The target was an RHS repeat domain-containing protein from Halomonas llamarensis, possibly a single domain of it.

Target sequence: RNDLGHPLAVTGPEGTTAFAYDDTDLPDRPTTMTDAGGATHQRAYNALGQITAQIDCSQQRTTYSYDRHGYLASVTNA

Starting antibody Fv, numbered sequentially along each chain: VH: QVQLVQSGAEVKKPGSSVKVSCKASGYTFSYYFMHWVRQAPGQGLEWIGYIFPASGLIEYNQKFKDKATITADESTNTAYMELSSLRSEDTAVYYCARELNGGFYWGQGTLVTVSS VL: DIQMTQSPSTLSASVGDRVTITCSASSSVYDVHWYQQKPGKAPKLLIYTTDNLESGVPARFSGSGSGTEFTLTISSLQPDDFATYYCHQHGNLQFTFGQGTKVEVK

Modelled complex:
């Protein structure tokens, strides 16, 4: 766990996922996740800490949008 | 306080290239999309492309794919855009912009003038 | 590609007027963002995600809309509000701006 008590790793059926927390503006949100196979994914967030993009190890972007009430409105793949 | 400070105005001859810089401060540079937008004199705003510095993901407006090259240096928190094979039509103010909540937060702009 | 068309292109108004600017998308979009630009200056964010007022922006500015039609409203125009206004939508790979609406002194 990091200095704020957030997990640095979670183990599940597919193995261990490691987390990094490199956005000092949002230190409770993982910026980088590394799966058991070594593939890295990165996340972007809005000011509310909601995920707005995920970039996989192949540089493919998935985009998330929210309606004016904060509910997830769309998920768009590259 | 978030700031985007761009390099100074440039006067260039047709056929040359220019590299505009955008130094970011006051936020975690690597984990936000940085965009480039141009505005020709008396015209509206035209999106050029973006970079996500941590991953190196870059996307271009197809119109600018052979004109602009976007890069970033995480160690100096600086984004760059190079324009090649300059023509008089490339005369414009070029802005960098940080995306947050879908909105853009803009640098002060860099005027690039292309004239013989 | 989604085109954003603003109306009117130019608007003459007096201090105190209620000003409404419309942004129409060629197909449905989730949200638009609004910017103010004065001559020689960078655009300034006013409204993000259709109806969220950016910090430091006066409460006389508001946004609304959904689907293909979005509006920016200035409830009582002030001298500082004479400027050009742009709407902007961001898609996955389509970042398009309206052509602008100039608000000028009547």
């Amino acid at each position: 766990r990091n200095d704020l008590g957030h997990p640095l790793a979670v183990t599940g059926p597919e193995g261990t996922t490691a987390f990094a927390y490199d956005d000092t503006d949002l230190p409770d949100r993982p910026t980088t996740m590394t799966d058991a196979g070594g593939a890295t994914h990165q996340r972007a967030y809005n000011a509310l800490g909601q995920i707005t993009a995920q970039i996989d190890c192949s540089q493919q972007r998935t985009t998330y949008s929210y309606d004016r009430h904060g509910y997830l409105a769309s998920v768009t793949n590259a | 306080q978030v700031q985007l400070v761009q390099s100074g105005a440039e006067v260039k001859k047709p056929g040359s290239s220019v590299k505009v810089s955008c130094k970011a401060s006051g936020y975690t540079f690597s984990y936000y999309f940085m965009h480039w937008v141009r505005q020709a004199p008396g015209q509206g705003l035209e999106w050029i492309g973006y970079i996500f510095p941590a991953s190196g993901l870059i996307e271009y407006n197809q119109k600018f794919k052979d004109k602009a090259t976007i890069t970033a240096d995480e160690s100096t928190n600086t984004a760059y855009m190079e324009l090649s094979s300059l023509r008089s039509e490339d005369t414009a103010v070029y802005y960098c912009a940080r995306e947050l909540n879908g909105g853009f937060y803009w640098g002060q702009g860099t005027l690039v003038t292309v004239s013989s | 590609d989604i085109q954003m068309t603003q109306s009117p292109s130019t608007l003459s108004a007096s201090v105190g007027d209620r000003v409404t600017i419309t942004c129409s998308a060629s197909s449905s979009v989730y949200d638009v963002h609004w910017y103010q630009q004065k001559p020689g200056k960078a655009p300034k964010l006013l409204i993000y995600t259709t109806d969220n007022l950016e910090s430091g922006v006066p409460a006389r500015f508001s946004g609304s809309g959904s689907g293909t039609e979005f509006t920016l409203t200035i409830s009582s125009l002030q001298p500082d509000d004479f400027a050009t206004y742009y709407c902007h939508q961001h898609g996955n790979l389509q970042f398009t701006f309206g052509q602008g609406t100039k608000v000028e002194v009547k």

All structures and outcomes below were computed, and none was checked by experiment.

The first design combined heavy T28S, Y31W, G56Y and L100I. Heavy T28 had hydrogen-bonded to the target's D23–D25 loop and heavy Y31 to target D22, while heavy G56 grazed target Q59 and heavy L100 rested on target A47. Predicted binding was much weaker than at the start. No reliable pose emerged, though the added bulk may have crowded the interface.

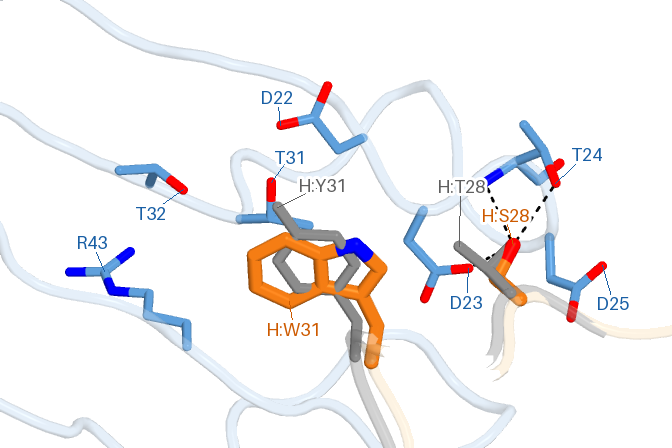
Heavy Y31W and T28S near target D22–D25 and T31, with old side chains gray, new ones orange and target residues blue. Here and below, any dashes link polar atoms that lie close in one sampled model; only those that persist from model to model count as bonds in the text.

The second design paired heavy T28V, at the same acidic target loop, with heavy F52I in CDR-H2, where the ring had lain against target A44 and I55. It ranked far worse. Its placement was uncertain, but valine lacks threonine's hydroxyl and isoleucine offers less flat surface than phenylalanine, so either could have contributed.

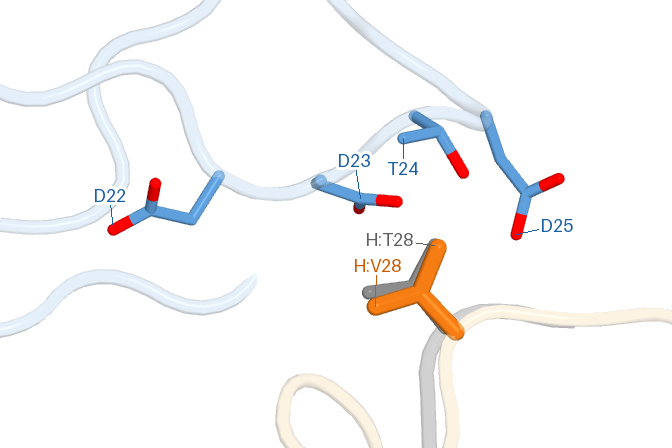
Heavy T28V, laid onto the earlier pose, beside target D22–D25.

Next came heavy S55Q and N101D with light D31S and F95V. Heavy S55 had hydrogen-bonded to target Q42 and Q59, and heavy N101 to the backbone of target A47. Light D31 and F95 only brushed target Y66 and R61, respectively. The set was computed to be strongly unfavorable and gave no dependable pose. Altering two hydrogen-bonding residues was a plausible cause.

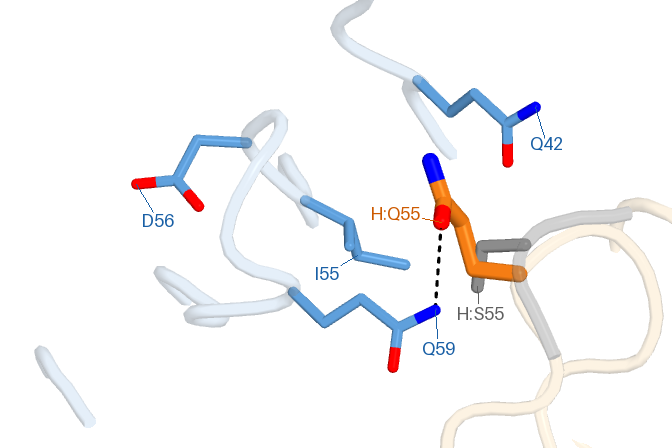
Heavy S55Q near target Q42, I55 and Q59.

Heavy T28S, Y32P, Y50S and G56R followed. Heavy T28 and Y32 had both hydrogen-bonded to target D23, heavy Y50 had bonded to target R61, and heavy G56 lay at the edge of target Q59. The design was predicted to bind far worse and could not be placed reliably. Proline removed a hydrogen-bond donor and may also have distorted CDR-H1.

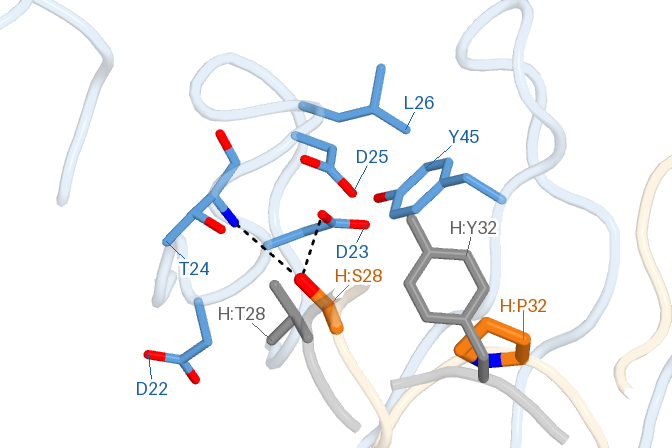
Heavy T28S and Y32P beside target D22–L26.

Four tyrosines were replaced in heavy Y27N, Y31R, Y32R and Y50H. The first had skimmed target D25, and the others had hydrogen-bonded to target D22, D23 and R61, respectively. These replacements were expected to reduce affinity sharply. The pose was unresolved, but positive charge facing the acidic loop evidently did not make up for the combined changes.

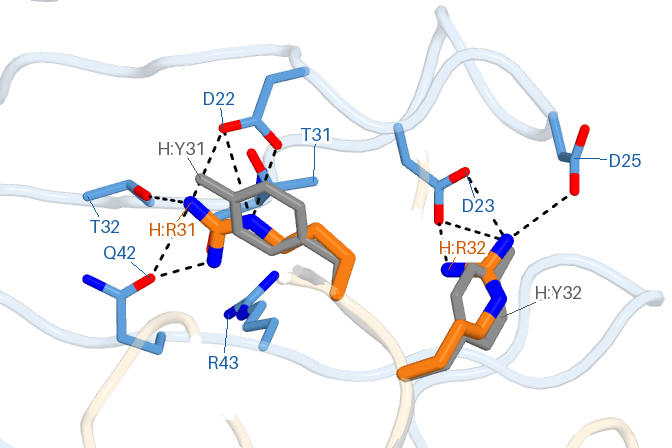
Heavy Y31R and Y32R near target D22, D23 and D25.

Heavy Y50L was then combined with light Y30H, T50E and F95E. Heavy Y50 had hydrogen-bonded to target R61, which light F95 grazed. Light Y30 had covered target A73 and S74, and light T50 had no steady partner. Predicted binding was stronger, and this became the best design so far. Heavy L50 barely reached target R61, light H30 retained target A73, and neither new glutamate made a lasting contact. Light N92 lost its contacts with target R61 and T76, but light L93 met target T76 and heavy E59 formed a salt bridge with target R61. That ion pair may have outweighed the lost hydrogen bonds, although no single replacement could be credited.

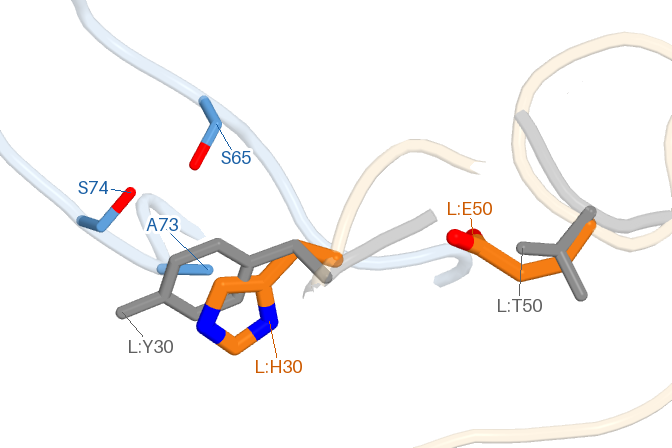
Light Y30H and T50E near target S65, A73 and S74.

On this new background, heavy Y27K altered a marginal contact with target D25, and heavy L57P replaced a leucine lying across target I55, Q59 and R61. The pair ranked far worse, with no trustworthy pose. Proline probably covered that strand surface poorly or bent CDR-H2.

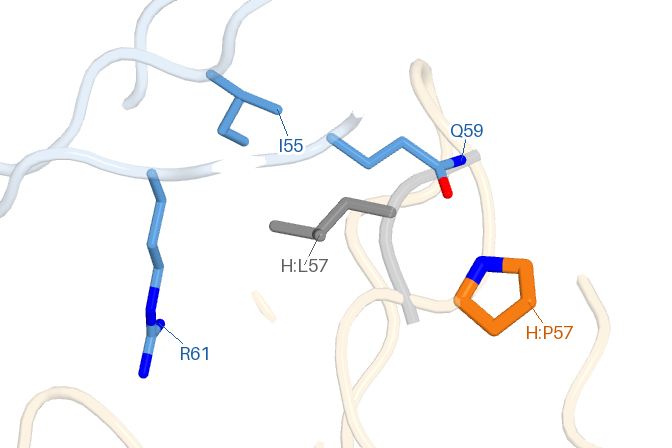
Heavy L57P beside target I55, Q59 and R61.

Heavy F33Y and L57F enlarged two residues that both touched target I55 and R61, with heavy F33 also reaching target A53. The design was computed to be highly unfavorable. Its pose was undetermined, but this shared patch may have had little room for an extra hydroxyl or ring.

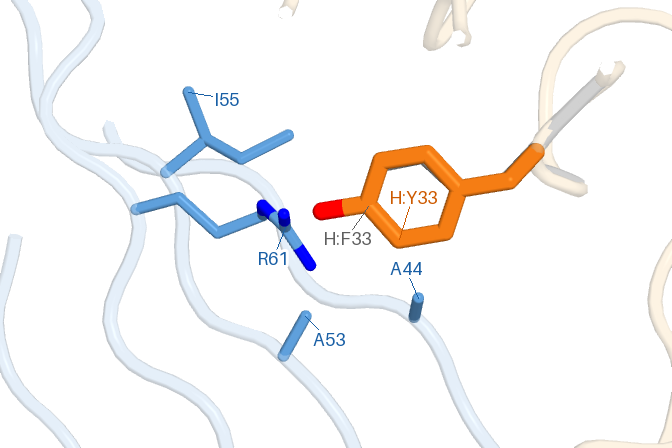
Heavy F33Y, laid onto the earlier pose, near target A44, A53, I55 and R61.

Heavy S55I was tested with light D31Q. The serine had nestled against target Q42 and I55 and bonded to target Q59 through both backbone and side chain, while the aspartate grazed target S65. This design was predicted to bind worse. The isoleucine kept the packing and backbone bond but lost the side-chain bond, and heavy F33 lost touch with target I55. Light Q31 gained a hydrogen bond to the backbone of target Y66, which apparently did not offset those losses.

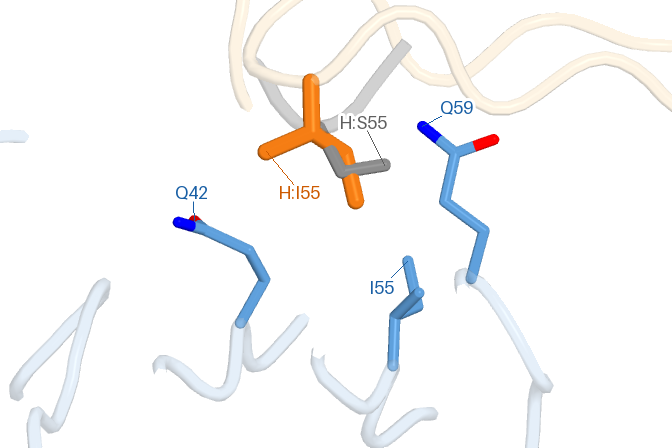
Heavy S55I beside target Q42, I55 and Q59.

In heavy Y32F and A54S, the tyrosine had hydrogen-bonded to target D23 and the alanine had only skimmed target Q42. Predicted binding was much weaker. Heavy F32 still lay against target D23 but could not bond to it, whereas heavy S54 gained a hydrogen bond to target Q42. The result suggested that the tyrosine hydroxyl mattered, though a cost from the serine could not be excluded.

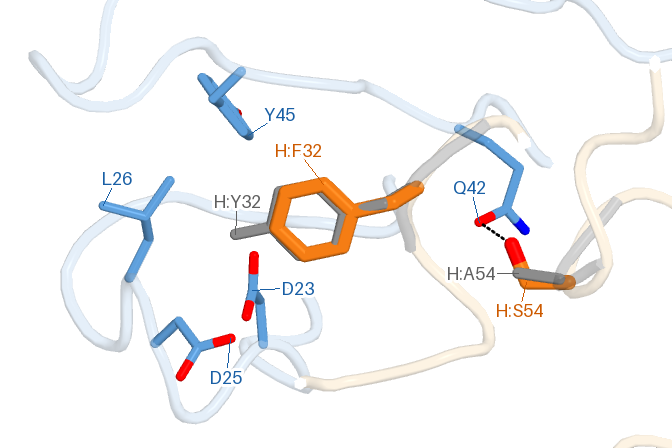
Heavy Y32F and A54S near target D23 and Q42.

Heavy E59G and R98Y replaced the salt-bridge partner of target R61 and an arginine in slight contact with target D25. The pair was expected to reduce affinity greatly, and no reliable pose was found. Both replacements removed a charge complementary to the nearby target residue, which may explain the drop.

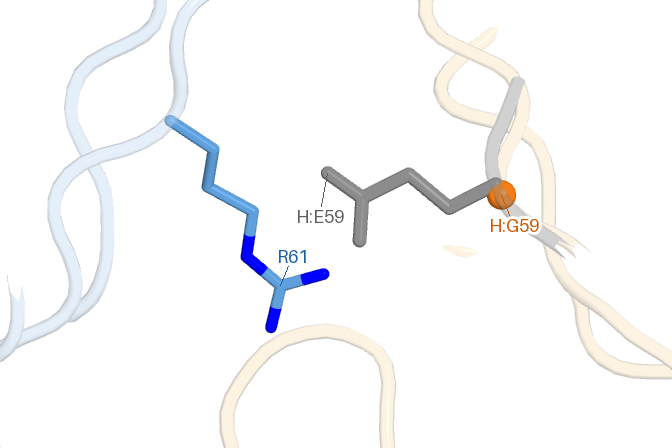
Heavy E59G beside target R61.

Heavy N101L was paired with light H30Y, a return to the starting residue. The asparagine had bonded to the backbone of target A47, and the histidine had rested on target A73. The design ranked far worse and lacked a dependable pose. Leucine's inability to form a side-chain hydrogen bond was a likely factor.

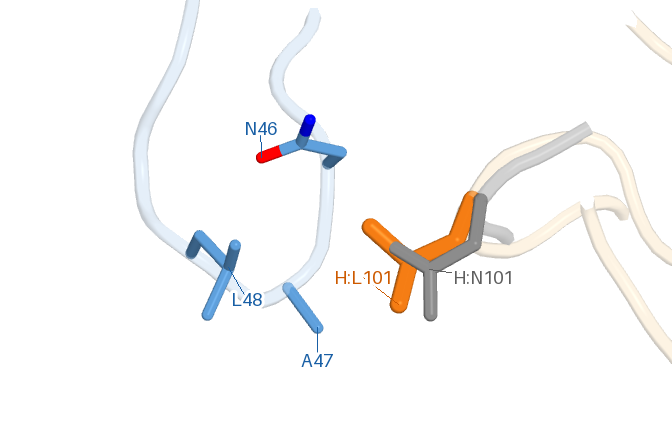
Heavy N101L, laid onto the earlier pose, near target N46, A47 and L48.

Heavy Y31S and S55E came next. The tyrosine had bonded to target D22 and covered target D23 and T31, and the serine had bonded to target Q59. The combination was computed to be very unfavorable, and its placement was uncertain. Serine offered little packing surface at heavy position 31, and glutamate may have been too long for heavy position 55.

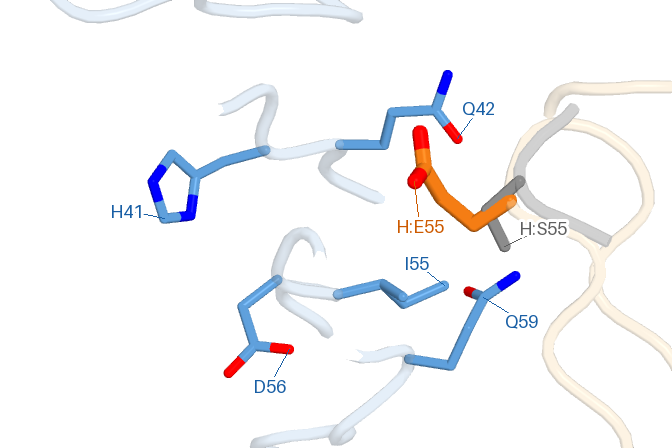
Heavy S55E, laid onto the earlier pose, near target Q42, I55, D56 and Q59.

Another design joined heavy Y27H, Y31K and Y32S with light L93E. The tyrosines had lined target D22, D23 and D25, and the leucine, in CDR-L3, had lain on target R61, T76 and A78. It was predicted to bind far worse, again without a credible pose. Packing may have suffered in both regions at once.

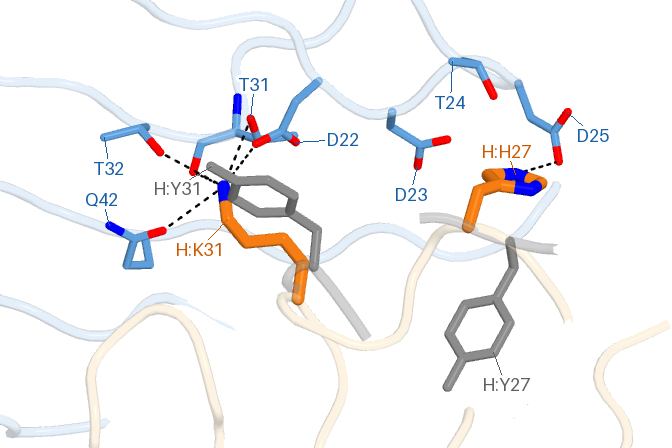
Heavy Y31K and Y27H near target D22–D25 and T31.

Heavy Y31V and light L93M changed the tyrosine bonded to target D22 and the leucine on target R61, T76 and A78. The pair was expected to enhance affinity and became the best design so far. Heavy V31 kept its packing with target D23 and T31 but lost target D22, and heavy T28 lost its hydrogen bonds to target D23 and D25. Light M93 kept the leucine's contacts and added target T62, T63 and N77, while heavy F52 reached target Q42. The flexible methionine's wider coverage plausibly outweighed the lost bonds, though neither replacement was tested alone.

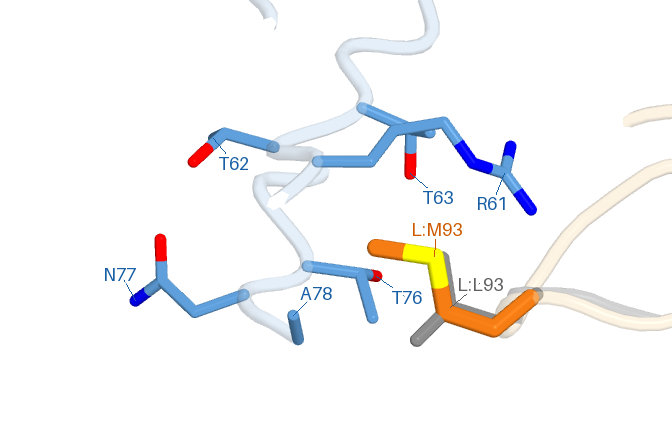
Light L93M among target R61–T63 and T76–A78.

From there, heavy V31T and N101Y replaced the valine on target D23 and T31 and the asparagine bonded to target A47. Predicted binding was much weaker. The threonine kept only target T31, and the tyrosine spread over target N46, A47 and L48 without the hydrogen bond. Heavy T28 also lost a bond to target T24, and light M93 slipped off target T62. The added packing apparently could not substitute for these interactions.

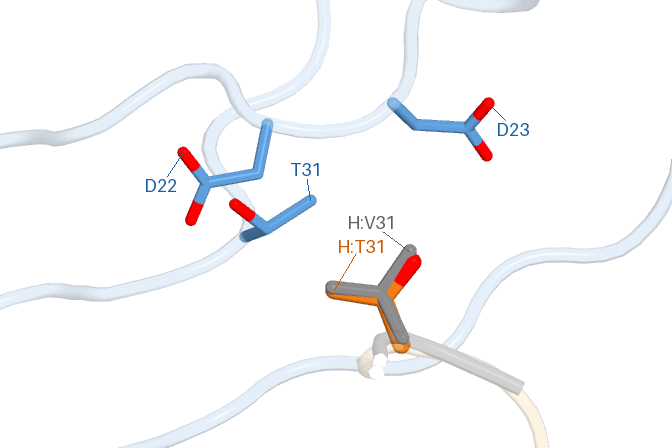
Heavy V31T near target D22, D23 and T31.

Heavy F33Y, G56T and L100N were combined with light M93E. Heavy F33 had covered target A44, A53, I55 and R61, heavy G56 had grazed target Q59, and heavy L100 had met target N46 and A47. Light M93 had spanned target R61–T63 and T76–A78. The design ranked far worse and could not be placed with confidence. Making three nonpolar contact residues more polar was a likely cause.

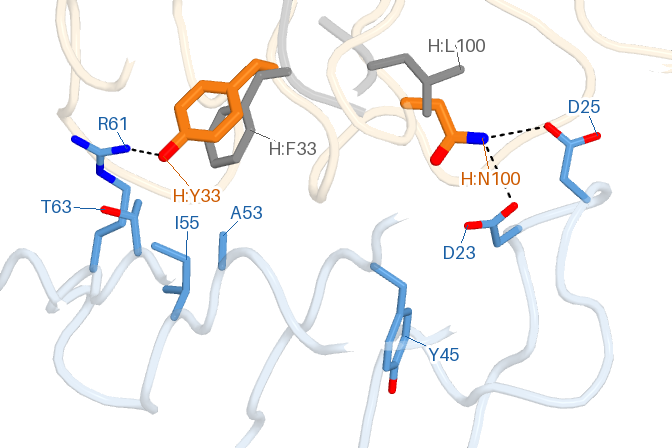
Heavy F33Y and L100N near target Y45, A53, I55 and R61.

The best design overall carried heavy Y31V and Y50L with light Y30H, T50E, L93M and F95E. It ranked far better than the start, and its predicted interface was moderately confident.

Final sequence: VH: QVQLVQSGAEVKKPGSSVKVSCKASGYTFSVYFMHWVRQAPGQGLEWIGLIFPASGLIEYNQKFKDKATITADESTNTAYMELSSLRSEDTAVYYCARELNGGFYWGQGTLVTVSS VL: DIQMTQSPSTLSASVGDRVTITCSASSSVHDVHWYQQKPGKAPKLLIYTEDNLESGVPARFSGSGSGTEFTLTISSLQPDDFATYYCHQHGNMQETFGQGTKVEVK

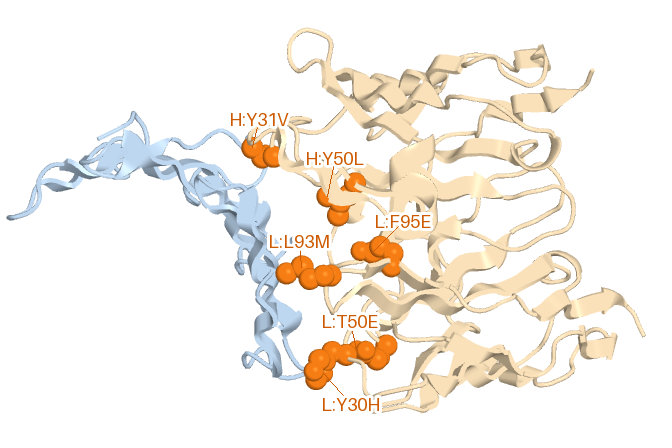
The final complex, with the target pale blue, the binder pale orange and side chains that differ from the start as orange spheres.

The predictions favored nonpolar coverage of the target's strands, with heavy F33, F52 and L57 around target I55 and its neighbors, and light M93 across target R61–T63 and T76–A78. Heavy V31 on target D23 and T31, heavy L100 on target A47 and light H30 on target A73 added packing. They also favored specific polar partners: hydroxyls at heavy T28, Y32 and S55 for target T24, D23 and Q59, an amide at heavy N101 for the backbone of target A47, and carboxylates at heavy E59 and light D51 for target R61 and R68.

Because replacements were always tested together, preferences at single positions remained inferences. On that basis, the predictions argued against replacing those polar partners, adding bulk at heavy positions 33 and 55–57, placing proline in CDR-H1 or CDR-H2, putting glutamate at light position 93, or relying on basic residues in CDR-H1 to engage the target's acidic loop.